Redesigning a nanobody against a PqqD family protein

The target is a PqqD family protein from Methylibium sp.: MSITIRRDDSLMVREVDGELVVLDTSSNLVHQFNRTAALIWRLCAAASPPEAMADALVEAFDVERQTALRDVAETMAKLRSLNLLADAS

The starting binder is a nanobody: QVQLVESGGGLVQAGGSLRLSCAASGSIDDIILTGWYRQAPGKQRELVAAIFSRGRIFYADSVKGRFTLSRDNAKNTVYLQMNSLKPEDTAVYYCNVLTKRDYWGQGTQVTVSS

The two are predicted to dock like this:
Amino acid sequence: MSITIRRDDSLMVREVDGELVVLDTSSNLVHQFNRTAALIWRLCAAASPPEAMADALVEAFDVERQTALRDVAETMAKLRSLNLLADAS
Amino acid sequence: QVQLVESGGGLVQAGGSLRLSCAASGSIDDIILTGWYRQAPGKQRELVAAIFSRGRIFYADSVKGRFTLSRDNAKNTVYLQMNSLKPEDTAVYYCNVLTKRDYWGQGTQVTVSS
């Protein structure tokens, strides 16, 4: 199963100091993602699986892999709740 | 301008081996990962293997123990050694360098016959 960032013209994404600001013009909401969530976003946009996202967090932030997996799951749930993901299934 | 040049694909019998290469034609800064994706007909593109900036390597479960990713920094090249190939490995394989902006190769076909 592959999940990615929604790929319509309604999302405007800007990176500032490793964080992301996302304007969703379809909902008129602005979202801010810290460095951890921003990294997850970039791998998600490339259609990377959650296990690879966790590995990226381990390497970038020196966290334990179990903690990284939990952070990925929480962030992906948040992205889905904000309607920022595209379902592959 | 940076270009990714892929090589090494082709037709091979099940159980055989291929080695894919991806060479970058220029300098890429702030790399998050370098790796290989694949896309079979009618399926979604999936990450096969990736090496992160500090050397950690990810493999998809479907290829663990059969595929090996390596990097030659002197040649600015990554390699995917694919052993014990199965018909299910048939796909177009794409080299990817993930940064703030993504770089993708044109794709190389790997076909594994039974």

The site lies mainly on two target helices. One carries L39, R42, L43 and A46, the other A52, A56 and the acidic D55 and E59, with P49 in the loop between them. The nanobody's CDR1 and CDR3 loops meet the first helix, CDR2 meets the second, and framework residues rest against the connecting stretch. Numbering runs sequentially along each chain and follows no antibody scheme.

All structures and binding effects here come from computation, not measurement. Each design makes replacements in the incumbent, the best binder so far.

1. F52V/R56N comes out far behind the starting design in the prediction. In CDR2, F52 lies against target D55, A56 and E59, while R56 forms a salt bridge with D55. The variant cannot be placed reliably, plausibly because it gives up both a broad ring and a complementary charge.

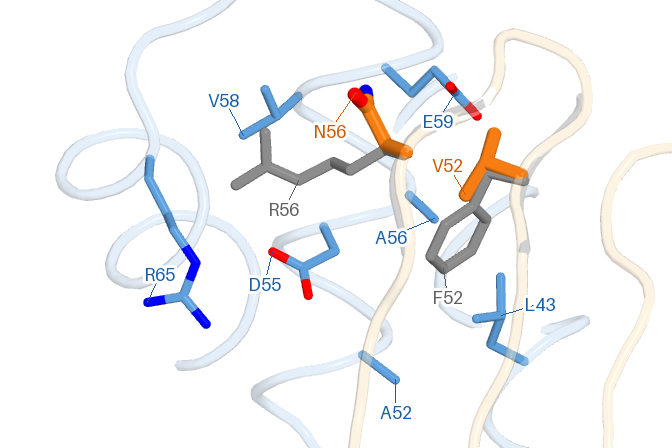
F52V/R56N is overlaid on the earlier pose near target D55, A56 and E59, with old side chains gray, new ones orange and target residues blue. Dashes in these pictures mark polar contacts in a single prediction; the text follows the consensus of the predictions, so the two can differ.

2. F52Q/K100G also scores far below the starting design. Glutamine puts a flexible polar chain where the CDR2 ring was, and glycine removes the CDR3 side chain that touches target E15. No dependable complex emerges, so the cost cannot be divided between them.

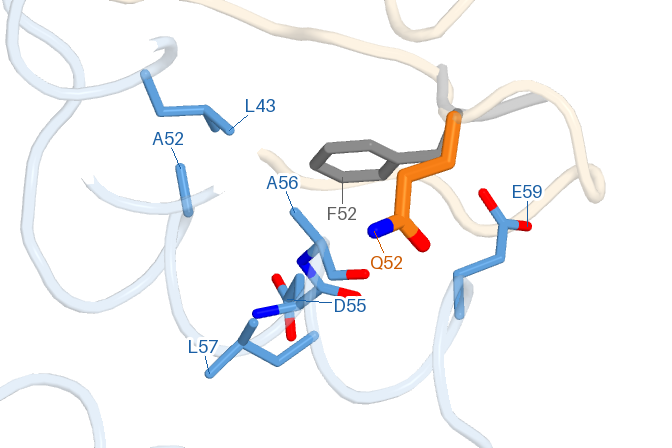
F52Q is overlaid on the earlier pose beside target D55, A56 and E59.

3. L33F/K100F is predicted to bind more tightly and becomes the incumbent. In CDR1, F33 rests on target L43, which leucine only grazes. In CDR3, F100 leaves target E15 for R35 and F61, keeping its backbone hydrogen bond to R42. Binder I32 also gains contact with the second helix. Both rings probably improve nonpolar coverage, though neither is tested alone.

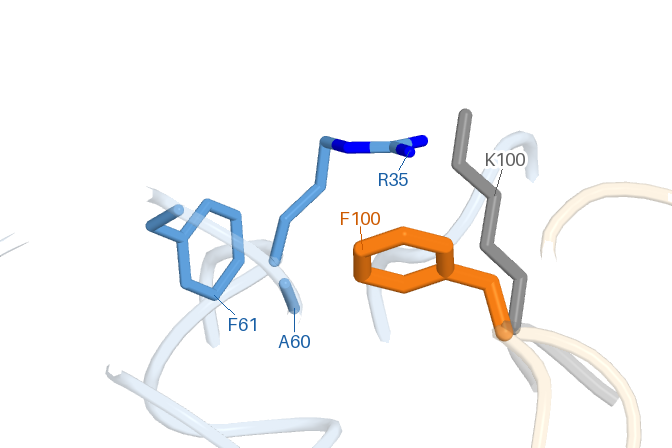
K100F is shown near target R35, A60 and F61, with the old binder overlaid on the new pose.

4. D30N/S53K/L98Q/D102S scores about level with the incumbent, which stays. Position 30 in CDR1 has no lasting contact either way, and K53 in CDR2 bonds to target E59 through its backbone instead of its side chain. In CDR3, Q98 keeps target L43 but loses L39, and S102 lets go of R42. These losses are either cheap or offset, perhaps by binder F33 reaching target A56.

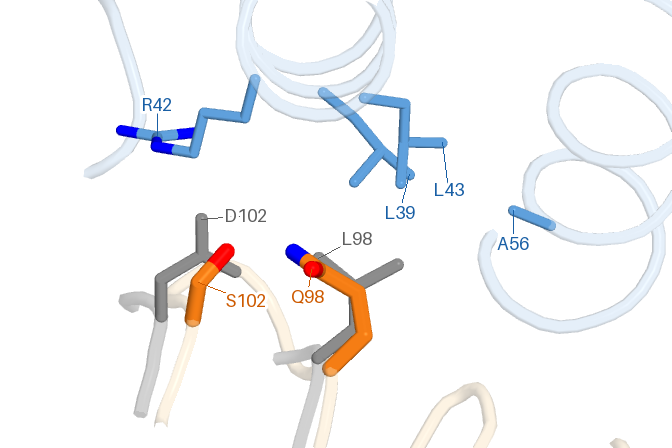
L98Q/D102S is shown with target L39, R42 and L43.

5. With S53N/D102P, predicted binding is weaker. N53 trades serine's side-chain hydrogen bond to target E59 for a backbone one, and P102 still touches target R42. Design 4 tolerates a similar trade at 53, so proline's constraint on the CDR3 backbone is a suspect, but the contacts do not settle it.

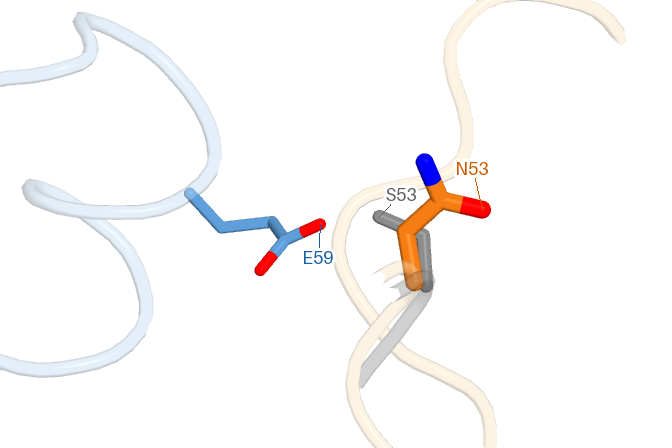
S53N is shown beside target E59.

6. F52H/R56G/F100G/D102Q falls far behind in the prediction. The glycines remove CDR2's salt bridge to target D55 and CDR3's ring against R35 and F61. Histidine makes position 52 smaller and more polar, and Q102 removes a charge beside target R42. With so much stripped away, the model finds no convincing placement.

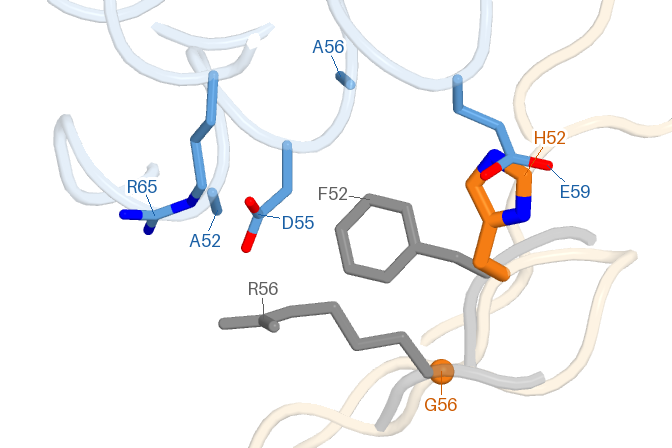
F52H/R56G is overlaid on the earlier pose near target D55, A56 and E59.

7. F58I/T99S/F100L/D102E scores far below the incumbent. The replacements look conservative, but they remove the CDR2 ring on target P49 and the CDR3 ring on R35 and F61, while altering side chains beside target L39 and R42. The binding geometry becomes uncertain, and branched side chains may be poor substitutes for these flat surfaces.

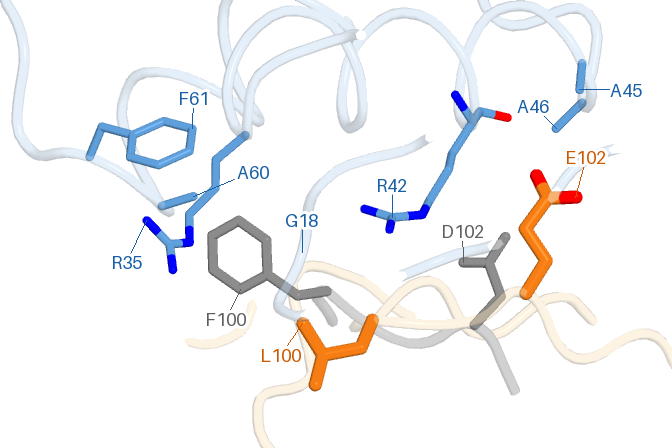
F100L/D102E is shown with target R35, R42 and F61.

8. S53T/R54L is predicted to bind more weakly. In CDR2, R54 forms salt bridges with target E59 and D62, which leucine cannot, and T53 lacks serine's side-chain bond to E59. Backbone bonds to E59 are still made, and binder D102 gains a salt bridge with target R42, but these apparently do not compensate for leaving the acidic patch with fewer polar partners.

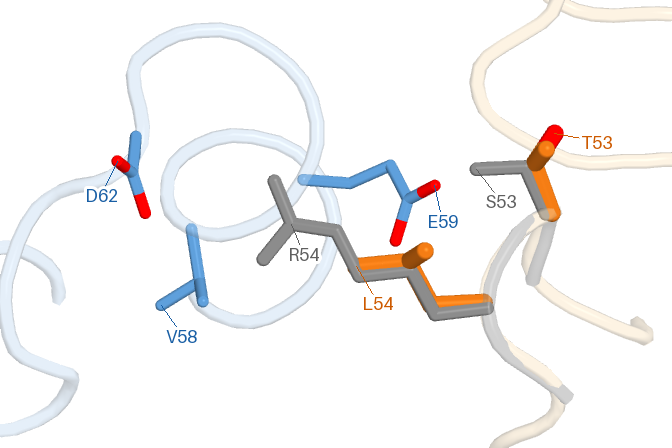
S53T/R54L is shown with target V58, E59 and D62.

9. D30N/F58Y/L98R/D102S comes out far behind in the prediction. L98 sits on the hydrophobic target pair L39 and L43, whereas arginine turns toward A45, A46 and the R42 backbone. The binder shifts and its I32 leaves the second helix, although Y58 adds contact with target E51 and A52. Design 4 tolerates D30N and D102S, making the long, charged R98 the likeliest cause.

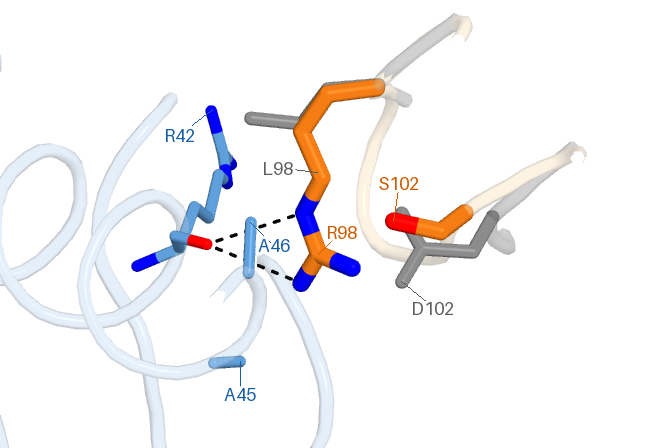
L98R/D102S is shown near target R42, A45 and A46, with the old binder overlaid on the new pose.

10. For L98I/T99I/F100Y/D102T, predicted binding is far weaker. These CDR3 positions face target R35, L39, R42, L43 and F61 in the incumbent. New branching next to the backbone at 98 and 102, or the hydroxyl at 100, could spoil that fit, but there is no trustworthy structure to check.

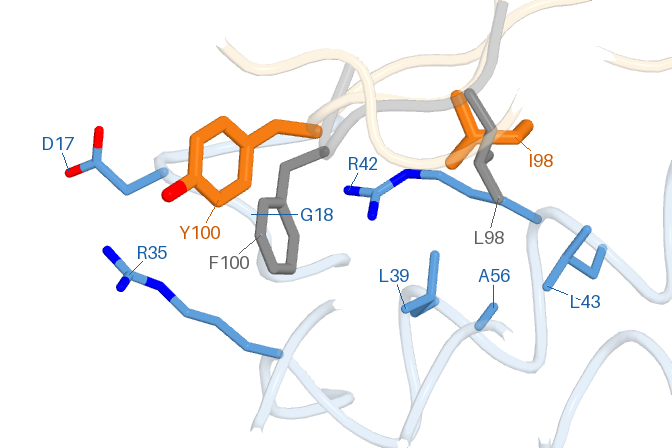
L98I/F100Y is shown with target G18, R35, L39 and L43.

11. F52Y/F58Y scores above the incumbent and takes its place. In CDR2, Y52 keeps the ring's contacts with target D55, A56 and E59 and adds a hydrogen bond to the backbone of target A52. Y58 rests on target P49 as phenylalanine does. The new bond is the likelier benefit, since it anchors a ring that already fits.

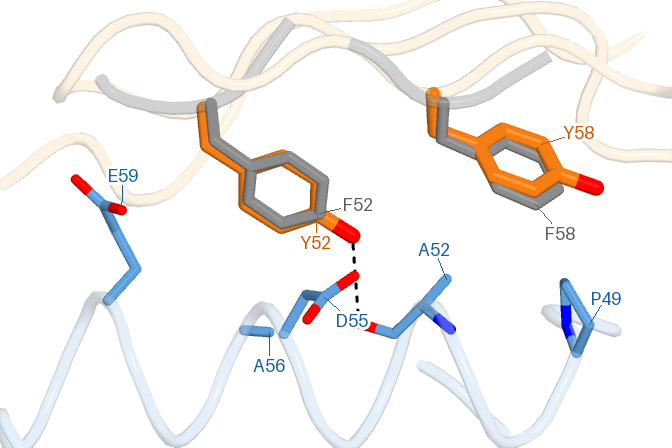
F52Y/F58Y is shown with target P49, A52, D55, A56 and E59.

12. Y52F/D102Y lands far behind in the prediction. F52 loses the bond to target A52. Y102 gains one to the target R42 backbone, but framework R45 loses its bonds to the backbone of target A45 and A46. A bulky ring at the base of CDR3 may disturb the neighbouring framework contact.

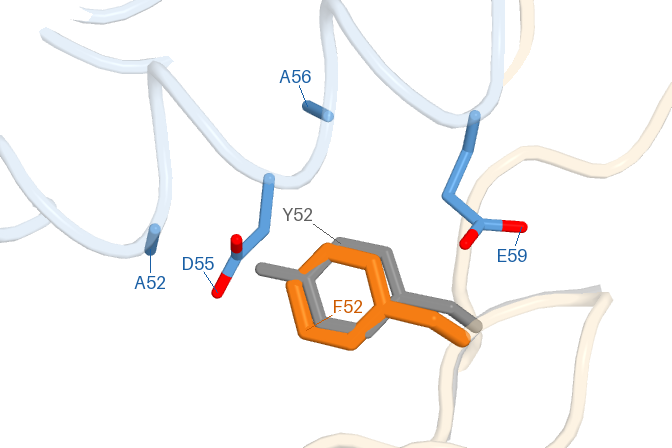
Y52F is shown with target A52, D55, A56 and E59.

13. Y52F/F100Y is predicted to bind more weakly. The bond to target A52 disappears again, and Y100 no longer lies against target R35 and F61, though binder T99 gains a backbone bond to R42. A hydroxyl seems welcome at 52 and unwelcome at 100, but this pairing cannot separate the effects.

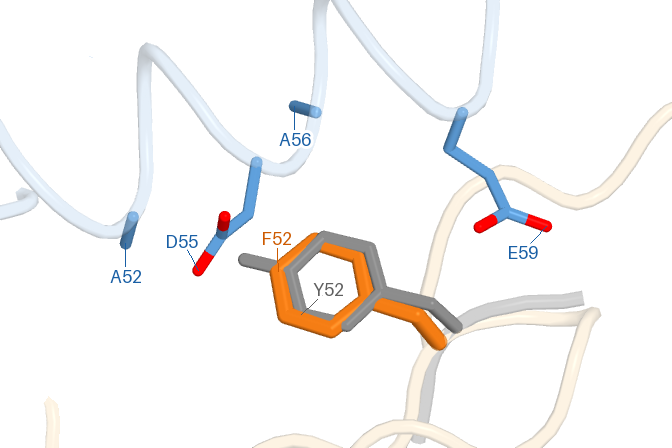
Y52F is shown against target A52, D55, A56 and E59.

14. F33W/Y58F leaves the prediction essentially unchanged, and the incumbent stays. The larger W33 in CDR1 reaches beyond target L43 to A52 and A56, while F58 keeps the contact with target P49. Extra contact does not guarantee a gain, and the hydroxyl at 58 looks dispensable.

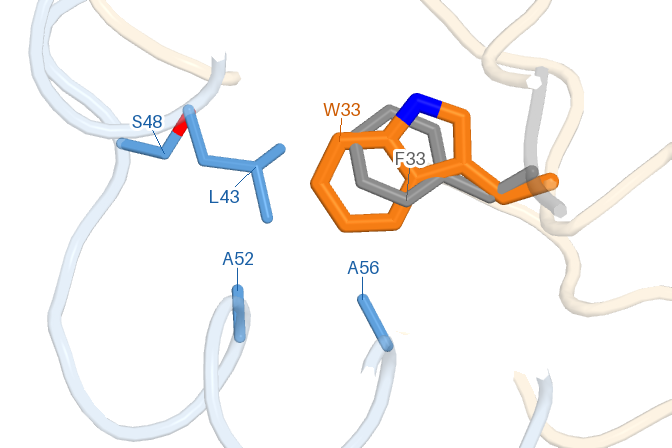
F33W is shown with target L43, A52 and A56.

15. Y58M/T99E scores far below the incumbent. Methionine in CDR2 abandons target P49 for A52, while E99 in CDR3 only brushes target L39. Aromatic rings stack well on proline, so losing that pairing is a plausible cause, though the added negative charge may also cost something.

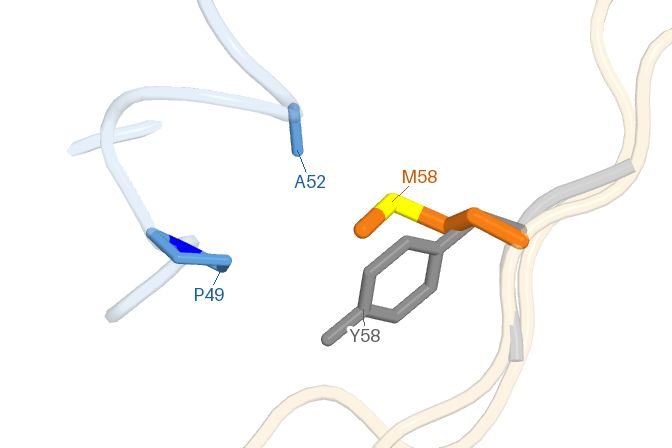
Y58M is shown with target P49 and A52.

16. I31V/S53R/R54S/T99N comes out ahead in the prediction and is the new incumbent. In CDR2, R53 now bonds to the backbone of target E59, and S54 holds E59 through both backbone and side chain, in place of arginine's salt bridges. V31 in CDR1 and N99 in CDR3 make no lasting contact. Binder R101 gains a salt bridge with target E15, L98 reaches target R42, and F100 gains target L39 while losing its bond to R42. The benefit could come from CDR2, CDR3 or both.

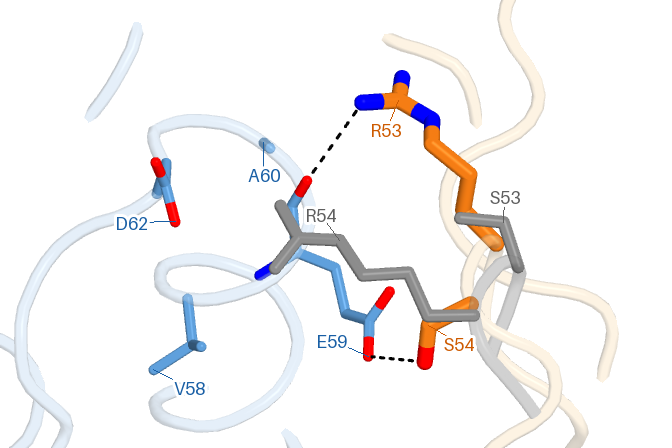
S53R/R54S is shown with target E59, A60 and D62.

17. Y52F/R53S is predicted to bind more weakly than this incumbent. S53 still bonds to target E59, though no longer to its backbone, and F52 gives up the bond to target A52. Every design containing Y52F falls behind, which points to the hydroxyl's value even though it is never removed alone.

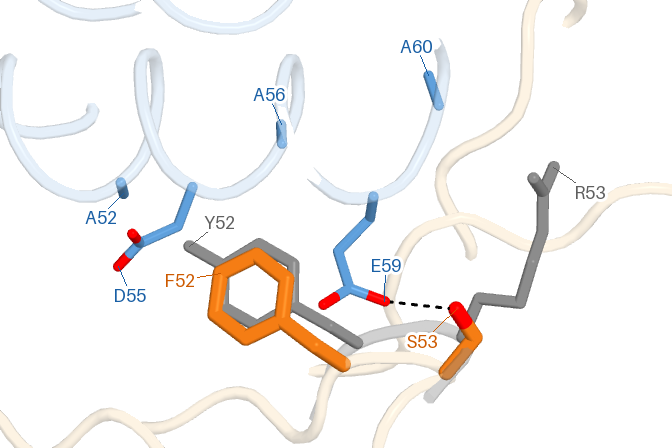
Y52F/R53S is shown with target A52, A56 and E59.

18. R53K/D102N scores below the incumbent. Lysine preserves the CDR2 bond to the target E59 backbone. In CDR3, N102 and the F100 backbone hydrogen bond to target R42, but positions 98 and 102 stop packing against it, and F100 loses target G18. The lost packing may outweigh the new bonds.

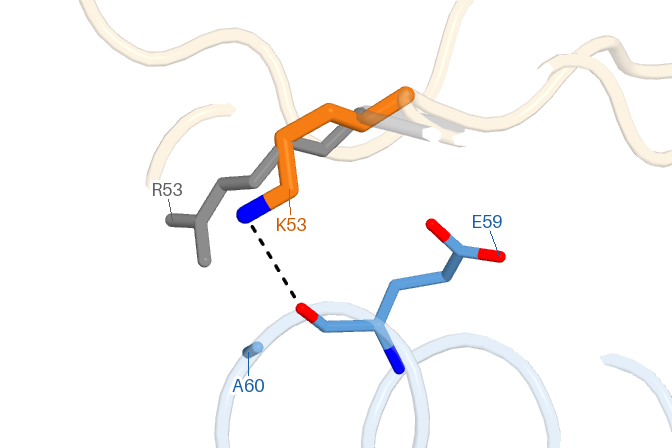
R53K is shown with target E59 and A60.

Design 16 is the best overall, with a confidently modelled interface and a prediction far ahead of the start. It carries I31V/L33F/F52Y/S53R/R54S/F58Y/T99N/K100F.

Its sequence is: QVQLVESGGGLVQAGGSLRLSCAASGSIDDVIFTGWYRQAPGKQRELVAAIYRSGRIYYADSVKGRFTLSRDNAKNTVYLQMNSLKPEDTAVYYCNVLNFRDYWGQGTQVTVSS

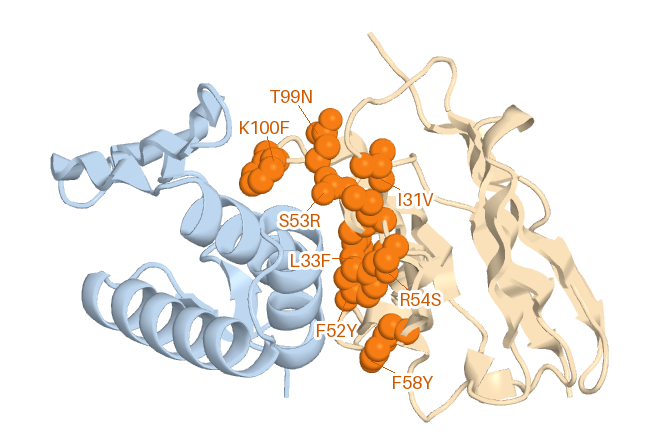
The final complex shows the target in pale blue and the binder in pale orange, with side chains that differ from the start as orange spheres.

Against this target, the predictions favor aromatic rings at four binder positions. These are tyrosine at 52, covering target D55, A56 and E59 and bonding to the A52 backbone; phenylalanine at 100, against target R35 and F61; phenylalanine or tyrosine at 58, on target P49; and phenylalanine or tryptophan at 33, on target L43. Binder I32 and L98 complete the nonpolar surface around target L39.

Around those rings, the predictions favor polar partners for the target's acids: binder R53 and S54 for E59, R56 for D55, and R101 for E15. Framework Y37, R45, L47 and W104 support the interface along target A45 to P49.

The replacements to avoid are those that remove a ring at 52, 58 or 100, or put tyrosine at 100, arginine at 98, leucine at 54, or proline or tyrosine at 102. Since every design changes several residues at once, these preferences are inferences from combinations, and they are firmest where the same pattern recurs.